Scientist: The surface this binder covers is mostly β-strand with a few adjoining loops, on a bacterial N-acetylglutamate synthase, possibly just one domain of it.

The target sequence is MDYDGKFFRGRSNSPSGEVGSTTVFEYHQTGSRLWGSYSGGEVVEGHLLGTVADDGSLYFCYHHLNEAGRMMAGHCNSTPTRAADGQLVLQENWQWFTGDASTGYSEVEEIDATELGNSPISID

The starting binder, with three helices and 66 residues, is MSERSEFDDELRAKLAELRAKRDEMYRRHGADPDVSSLEFYRRYGVTESEGYHLLDIVVVEEMLRR

The two are predicted to dock like this:
């Protein structure tokens, strides 16, 4: 599995999550190393760092500044599946390090770079 | 594997740098040096920049535990 240069957006999230449908992720990969950034919706600026397993699953830690001005951090186990059109959907079990250490479930879906990077209107 | 070992070495180097800056932050706040980065973040009024720094440490430490 190669995540390098892929974009994702929020599809669904548990109530205590801060990633939503306007949150966009940009993933990068070298070997088994994953890193990326995300922003949009409740997220002002976020970063993630992690690893890619041989089966394409991810483990990563993340932190971000939210719109309330609070710093949030947590970790995530992400499992790739494919939609009917062949685009990735990542199924994510996450937990906050900050706050009440709550857990949750989210999905993010792969989007084509032409849906985002070529139109400022698409970015927010 | 050598790729994972190099990644861990980079993380350890970054962690050492972050911890040195955290030691100065703890000193400025009069904090117990044994308080974890996460607990310090919860207990002390920190600036936004200090918050990013402390949570970077939490992230890097967790990545090294895996």
């Amino acid at each position: 599995m190669d995540y390098d240069g892929k974009f994702f957006r929020g599809r669904s999230n548990s109530p205590s999550g801060e990633v939503g449908s306007t949150t966009v992720f940009e993933y990068h990969q070298t070997g088994s190393r994953l890193w990326g950034s995300y922003s949009g919706g409740e997220v002002v600026e976020g970063h993630l760092l992690g690893t890619v397993a041989d089966d394409g699953s991810l483990y990563f830690c993340y932190h971000h500044l939210n719109e309330a001005g609070r710093m949030m951090a947590g970790h995530c186990n992400s499992t790739p599946t494919r939609a009917a059109d062949g685009q990735l959907v990542l199924q994510e079990n996450w937990q906050w390090f900050t706050g009440d250490a709550s857990t949750g479930y989210s999905e993010v879906e792969e989007i084509d770079a032409t849906e985002l990077g070529n139109s400022p209107i698409s970015i927010d | 594997m050598s790729e994972r070992s190099e990644f861990d070495d980079e993380l350890r180097a970054k962690l050492a740098e972050l911890r040195a800056k955290r030691d100065e932050m703890y000193r400025r706040h009069g904090a117990d040096p044994d308080v974890s980065s996460l607990e310090f973040y919860r207990r002390y009024g920190v600036t936004e920049s200090e918050g990013y720094h402390l949570l970077d440490i939490v992230v890097v430490e967790e990545m090294l535990r895996r």

How do they meet?

Colleague: The binder's third helix lies across target L49, C61, H63 and M71. Its first helix reaches target R33, and its second meets target M71 and F97. All structures and outcomes here are computed, not measured.

Scientist: The first step is E48→T + E62→R, in the third helix. Binder E48 rests on target L65, while E62 hydrogen-bonds to target Y59 and touches C61 and F97. Does this affect binding?

Colleague: It seems to: predicted binding improves greatly, and this becomes the current lead. T48 only grazes target L65. R62 keeps the contacts with C61 and F97 and hydrogen-bonds to target H75. Arginine's reach may help, but this step cannot separate the mutations.

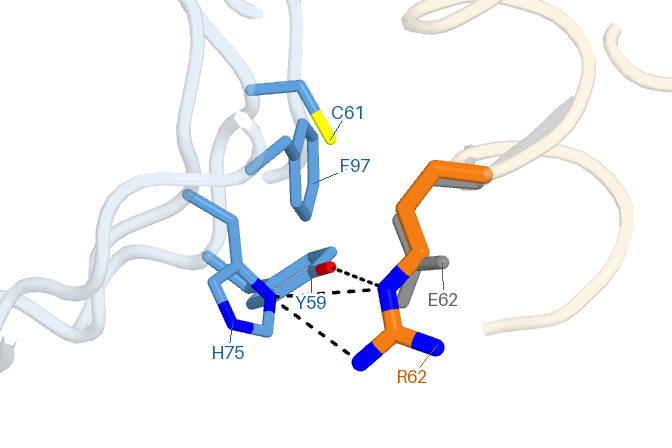
E62→R beside target Y59, C61, H75 and F97, with the old side chain gray, the new one orange and target residues blue. In every panel, a dashed line is a polar contact in that particular model; a bond that most other predictions lack is treated as absent in the text.

Scientist: Binder R66, at the tail, lies against target Y59. Does R66→L improve on the current lead?

Colleague: No, predicted binding declines sharply, and the binder has no reliable placement. Leucine may be a poor substitute for a long, charged side chain beside that aromatic ring.

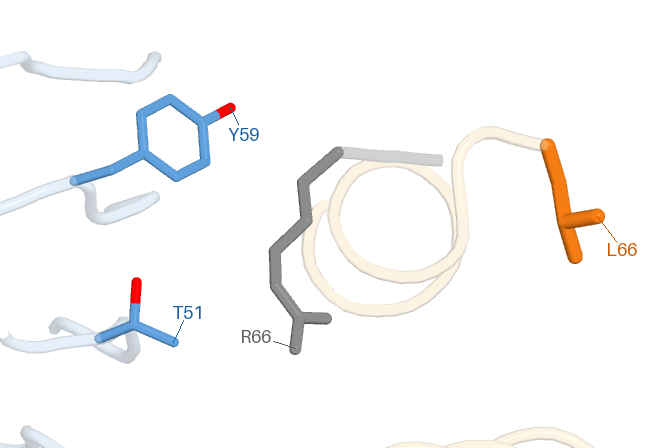
R66→L overlaid on the lead's pose, near target T51 and Y59.

Scientist: R62→E restores glutamate where arginine touches target C61, F97 and H75. Is that a worse binder?

Colleague: Yes, it is predicted to bind worse. Glutamate still meets C61 and F97, but the H75 hydrogen bond goes, as do bonds from binder E3 and D56. With T48 unchanged, this shows that arginine itself contributes.

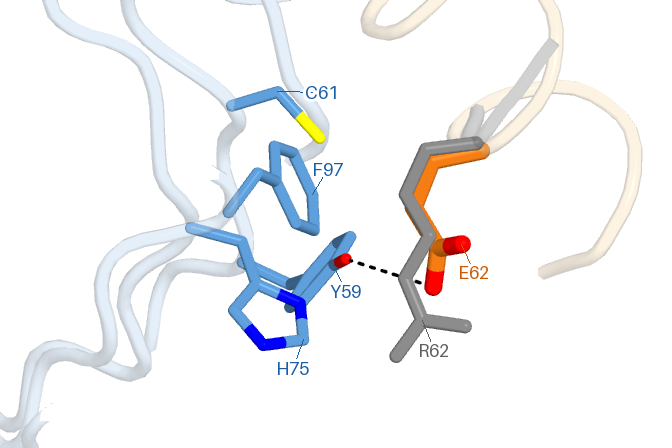
R62→E among target Y59, C61, H75 and F97.

Scientist: In the first helix, binder E3 hydrogen-bonds to target S32, including its backbone. Is E3→Q an improvement?

Colleague: No, a predicted regression. Glutamine merely brushes S32. It is about the same size, so the charged carboxylate is probably the better hydrogen-bond acceptor for this loop.

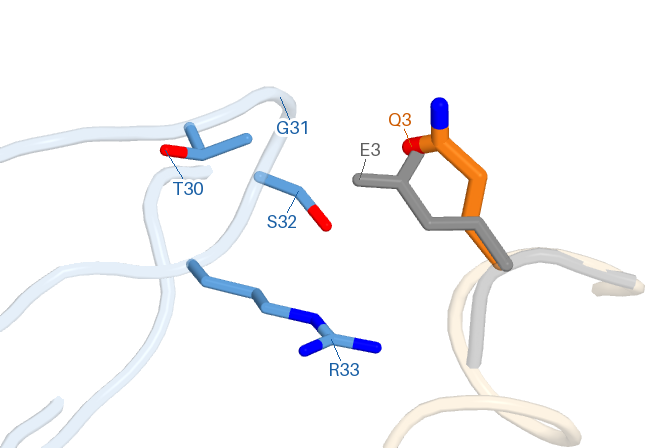
E3→Q beside target T30, G31, S32 and R33.

Scientist: Tell me whether E3→D + R66→A affects binding. The old residues contact target S32 and Y59, respectively.

Colleague: It seems to: modelled binding weakens greatly, with no dependable arrangement. Aspartate keeps the charge but may fall short of S32, and alanine offers Y59 little. Either could be responsible.

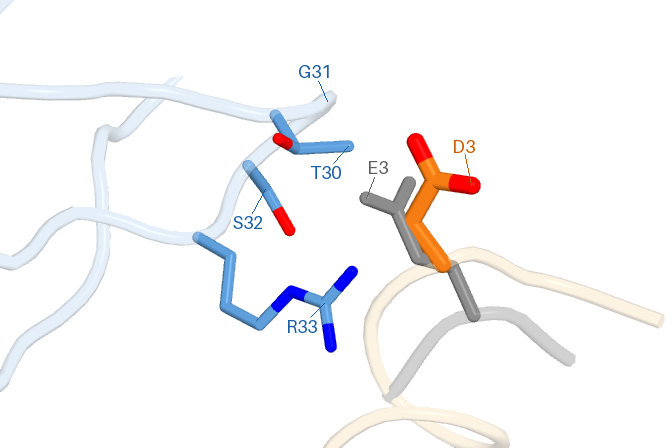
E3→D beside target T30, G31, S32 and R33.

Scientist: R62→I replaces the arginine that bonds to target H75 and rests on C61 and F97. Has binding improved?

Colleague: No, it is predicted to fall steeply, and the placement becomes uncertain. Isoleucine cannot hydrogen-bond through its side chain, and its branching may fit less well than either arginine or glutamate.

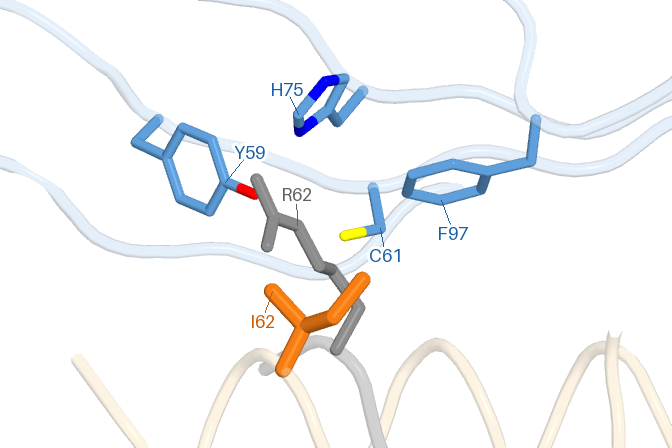
R62→I among target Y59, C61, H75 and F97.

Scientist: Binder E6 just grazes target R33, and D56 hydrogen-bonds to target H63. Is the binder worse after E6→W + D56→L?

Colleague: Yes, far worse in the prediction, which finds no convincing complex. Both mutations swap an acid for a larger hydrophobic group beside a polar target residue. That may be the trouble, though neither is isolated.

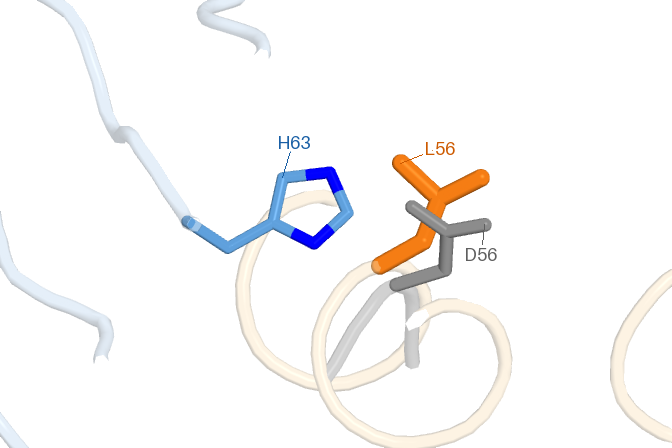
D56→L next to target H63.

Scientist: Binder V59 sits on target C61, and M63 spans target L49, G50, Y59 and C61. Is V59→L + M63→R an improvement?

Colleague: No, a large predicted regression, without a trustworthy pose. Leucine may crowd the sheet, or arginine may bury a charge on a largely nonpolar patch.

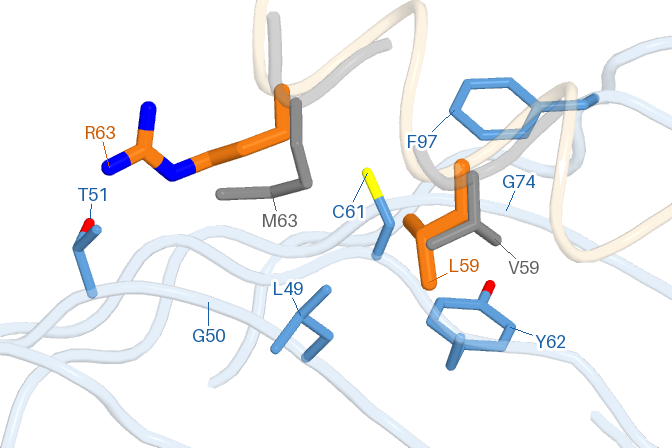
V59→L + M63→R overlaid on the lead's pose, near target L49, G50, C61 and F97.

Scientist: Does M63→V alone, on that same patch, affect binding?

Colleague: It seems to: computed binding weakens greatly. Valine still touches target L49, G50 and C61 but misses Y59. Binder E3 also loses a bond to target S32, and binder F7 leaves L49. Methionine's length apparently matters as well as its hydrophobicity.

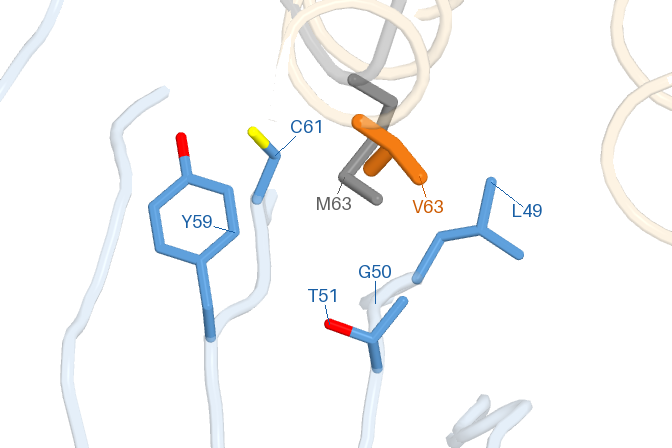
M63→V against target L49, G50, Y59 and C61.

Scientist: Binder L55 nestles among target H63, M71, M72 and A73, and R66 lies on target Y59. Does L55→Y + R66→N improve on the lead?

Colleague: No, predicted binding declines severely, and no position is well supported. Tyrosine may be too bulky, but the loss of R66 could suffice.

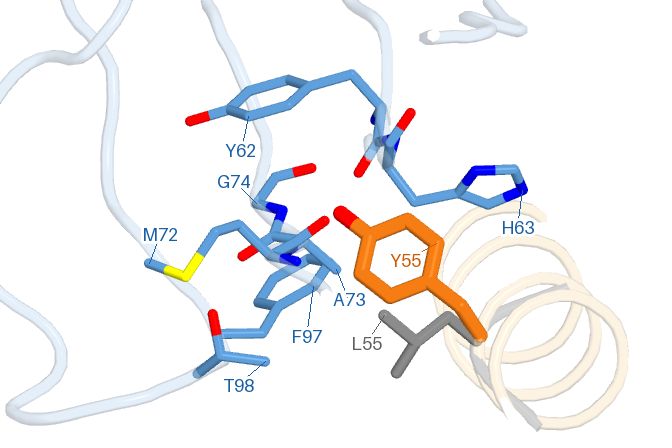
L55→Y overlaid on the lead's pose, near target H63, M72, A73 and T98.

Scientist: Binder Y41, in the second helix, leans on target M71 and hydrogen-bonds to its backbone. Binder G51 scarcely reaches M71. Is Y41→S + G51→R worse?

Colleague: Yes, it is expected to bind much worse. R51 does contact M71, but S41 makes no lasting contact with the target. Losing the ring may cost more than arginine supplies, or arginine may itself be unwelcome.

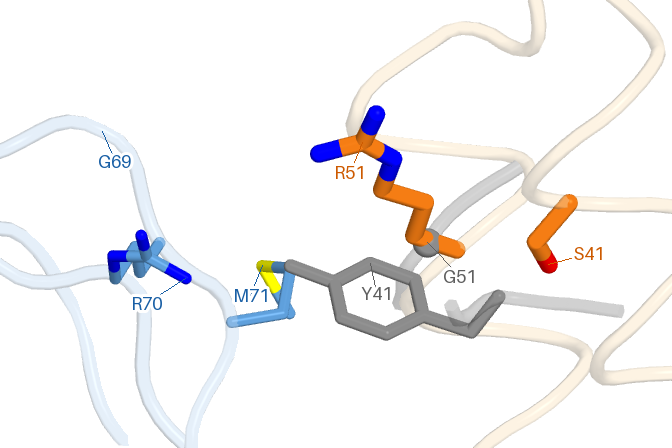
Y41→S + G51→R around target G69, R70 and M71.

Scientist: L55→R + D56→F changes the leucine beside target M71 and A73, and the aspartate bonded to target H63. Is that an improvement?

Colleague: No, a large predicted regression, with the docking unresolved. A charge in leucine's hydrophobic seat and a bulky ring beside H63 are both plausible causes.

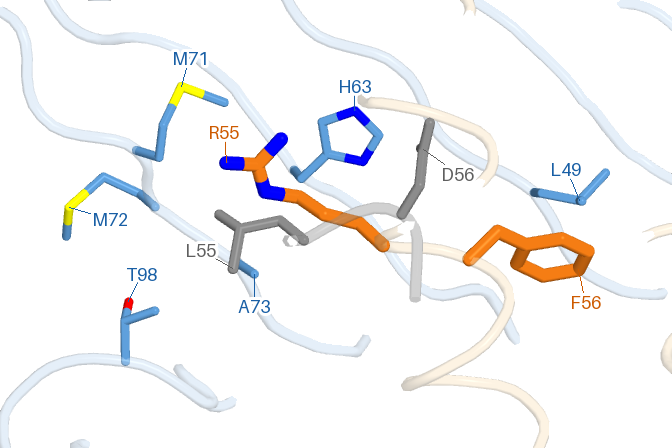
L55→R + D56→F near target H63, M71, A73 and T98.

Scientist: Does E6→Q + L55→S affect binding? Binder E6 lightly touches target R33, and L55 fills that same seat.

Colleague: It seems to: predicted binding weakens drastically, leaving no credible fit. Serine probably leaves the seat underfilled, although removing a negative charge near R33 could contribute.

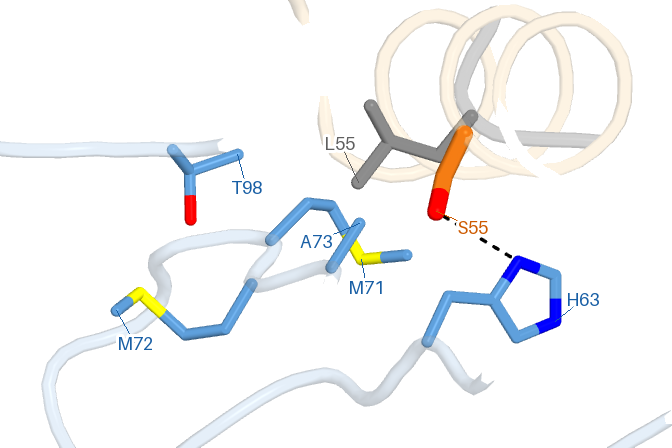
L55→S near target H63, M71, M72, A73 and T98.

Scientist: Binder E17 has no regular target contact. Y52 hydrogen-bonds to the backbone of target E45 and touches H63, L65 and M71. Does E17→A + Y52→E improve on the lead?

Colleague: Yes, predicted binding improves, and this becomes the current lead. A17 stays off the target, and E52 retains only M71. Binder T48 gains target L65 and L55 gains T98, while L55 and D56 lose their hold on target H63. These contacts don't clearly explain the gain, and neither mutation can take sole credit.

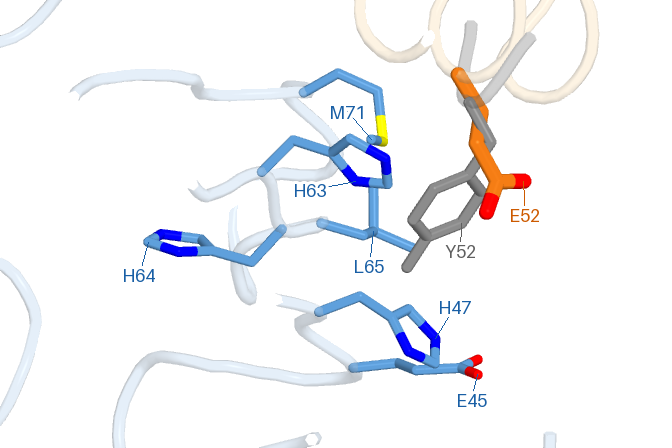
Y52→E near target E45, H63, L65 and M71.

Scientist: Binder L38, in the second helix, only skims target F97 and T98. Is the binder worse after L38→A?

Colleague: Yes, much worse by prediction, with no settled pose. Such light contact hardly explains that. Leucine may shield the interface edge or support the binder's own fold.

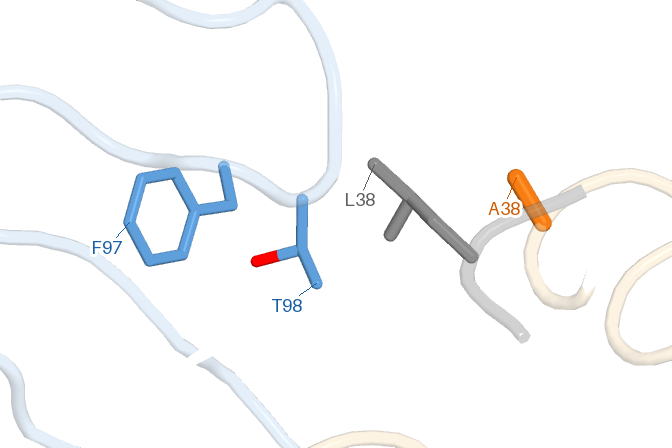
L38→A overlaid on the lead's pose, near target F97 and T98.

Scientist: Binder F7 covers target R33, L49 and T51, and Y41 holds target M71 through its ring and a hydrogen bond. Is F7→I + Y41→F an improvement?

Colleague: No; predicted binding is neither better nor worse, so the lead stays. I7 keeps only R33, and F41 touches M71 without the bond. Other contacts shift, with binder E3 gaining a salt bridge to target R33, which may compensate. The hydroxyl looks dispensable in this combination.

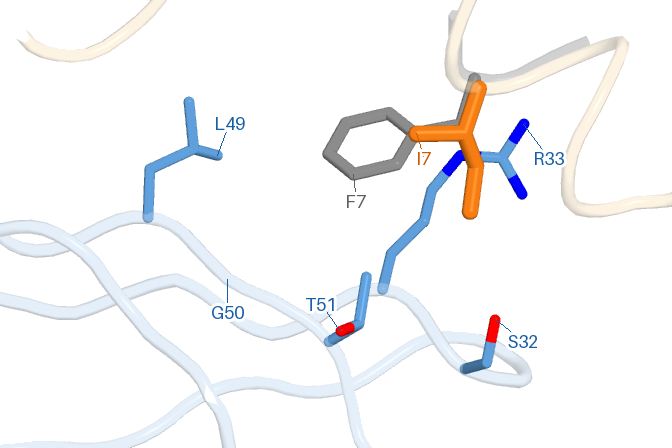
F7→I near target R33, L49 and T51.

Scientist: Binder L55 now touches target M71, M72, A73 and T98. Does L55→M affect binding?

Colleague: It seems to: predicted binding improves, giving a new lead. M55 contacts target H63, M71 and T98. Binder D56 regains its bond to H63, L38 settles on target F97, and V59 reaches target L49. A flexible, unbranched hydrophobic chain may let the helix seat better.

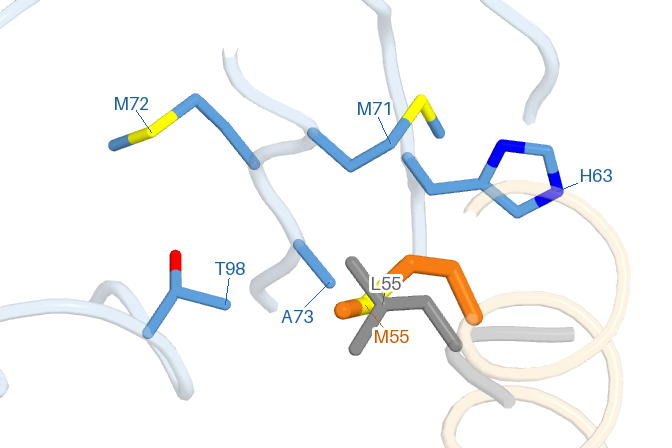
L55→M among target H63, M71, M72, A73 and T98.

Scientist: Binder E3 bonds to target S32, and F7 covers target R33, L49 and T51. Does E3→I + F7→K improve on the lead?

Colleague: No, predicted binding declines greatly, and the binder's location is unclear. Isoleucine cannot replace the carboxylate's hydrogen bonds, and lysine may be repelled by R33.

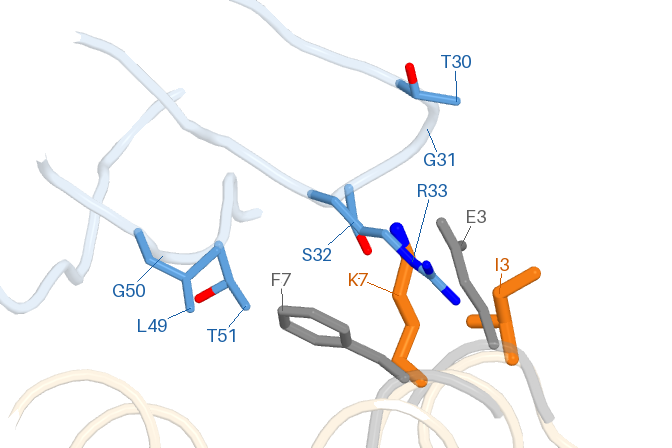
E3→I + F7→K overlaid on the lead's pose, near target S32, R33, L49 and T51.

Scientist: Binder D56 hydrogen-bonds to target H63. Is the binder worse after D56→S?

Colleague: No, it is predicted to bind about the same, and the lead is kept. Serine hardly reaches H63, but binder E52 now hydrogen-bonds to it, perhaps standing in for aspartate.

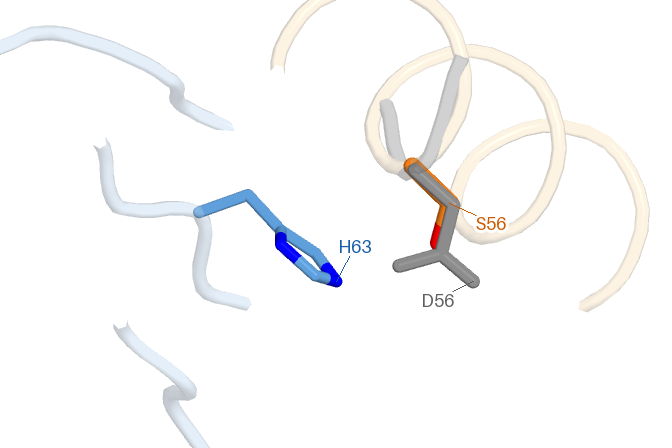
D56→S next to target H63.

Scientist: Which design is best overall?

Colleague: The one carrying E17→A + E48→T + Y52→E + L55→M + E62→R. It is predicted to bind far better than the start, with a confidently modelled interface.

Its sequence is MSERSEFDDELRAKLAALRAKRDEMYRRHGADPDVSSLEFYRRYGVTTSEGEHLMDIVVVERMLRR

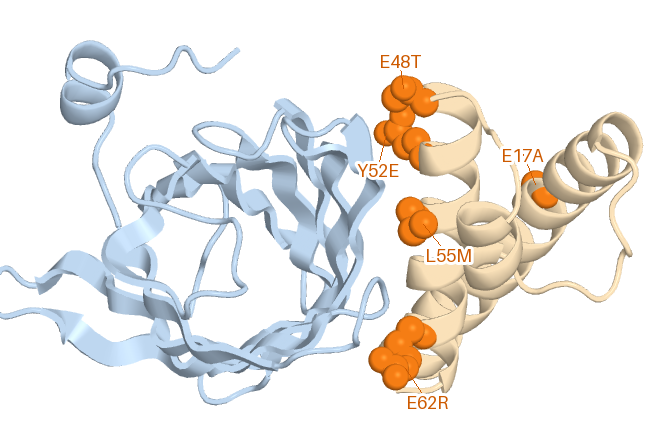
The final complex, with the target pale blue, the binder pale orange and side chains that differ from the start as orange spheres.

Scientist: So what does this target want from a binder?

Colleague: The predictions favor a hydrophobic face on the third helix: methionine at 55 against target H63, M71 and T98, valines at 58 and 59, and methionine at 63 across target L49, G50, Y59 and C61. Beside it, they favor arginine at 62 for target H75 and at 66 for target Y59.

On the other helices, they favor glutamate at 3 for target S32, leucine at 38 near target F97, and probably an aromatic ring at 41 for target M71. Binder E10 forms a salt bridge with target R33, though its importance is untested. Position 56 tolerates serine, and 7 accepts isoleucine, at least alongside F41.

They argue against shortening binder M63 or L38, neutralizing E3, or putting branched hydrophobic residues at 62 or 66. Charges at 7, 55 or 63 and large hydrophobic groups at 56 also look unfavorable, but that evidence comes only from paired mutations.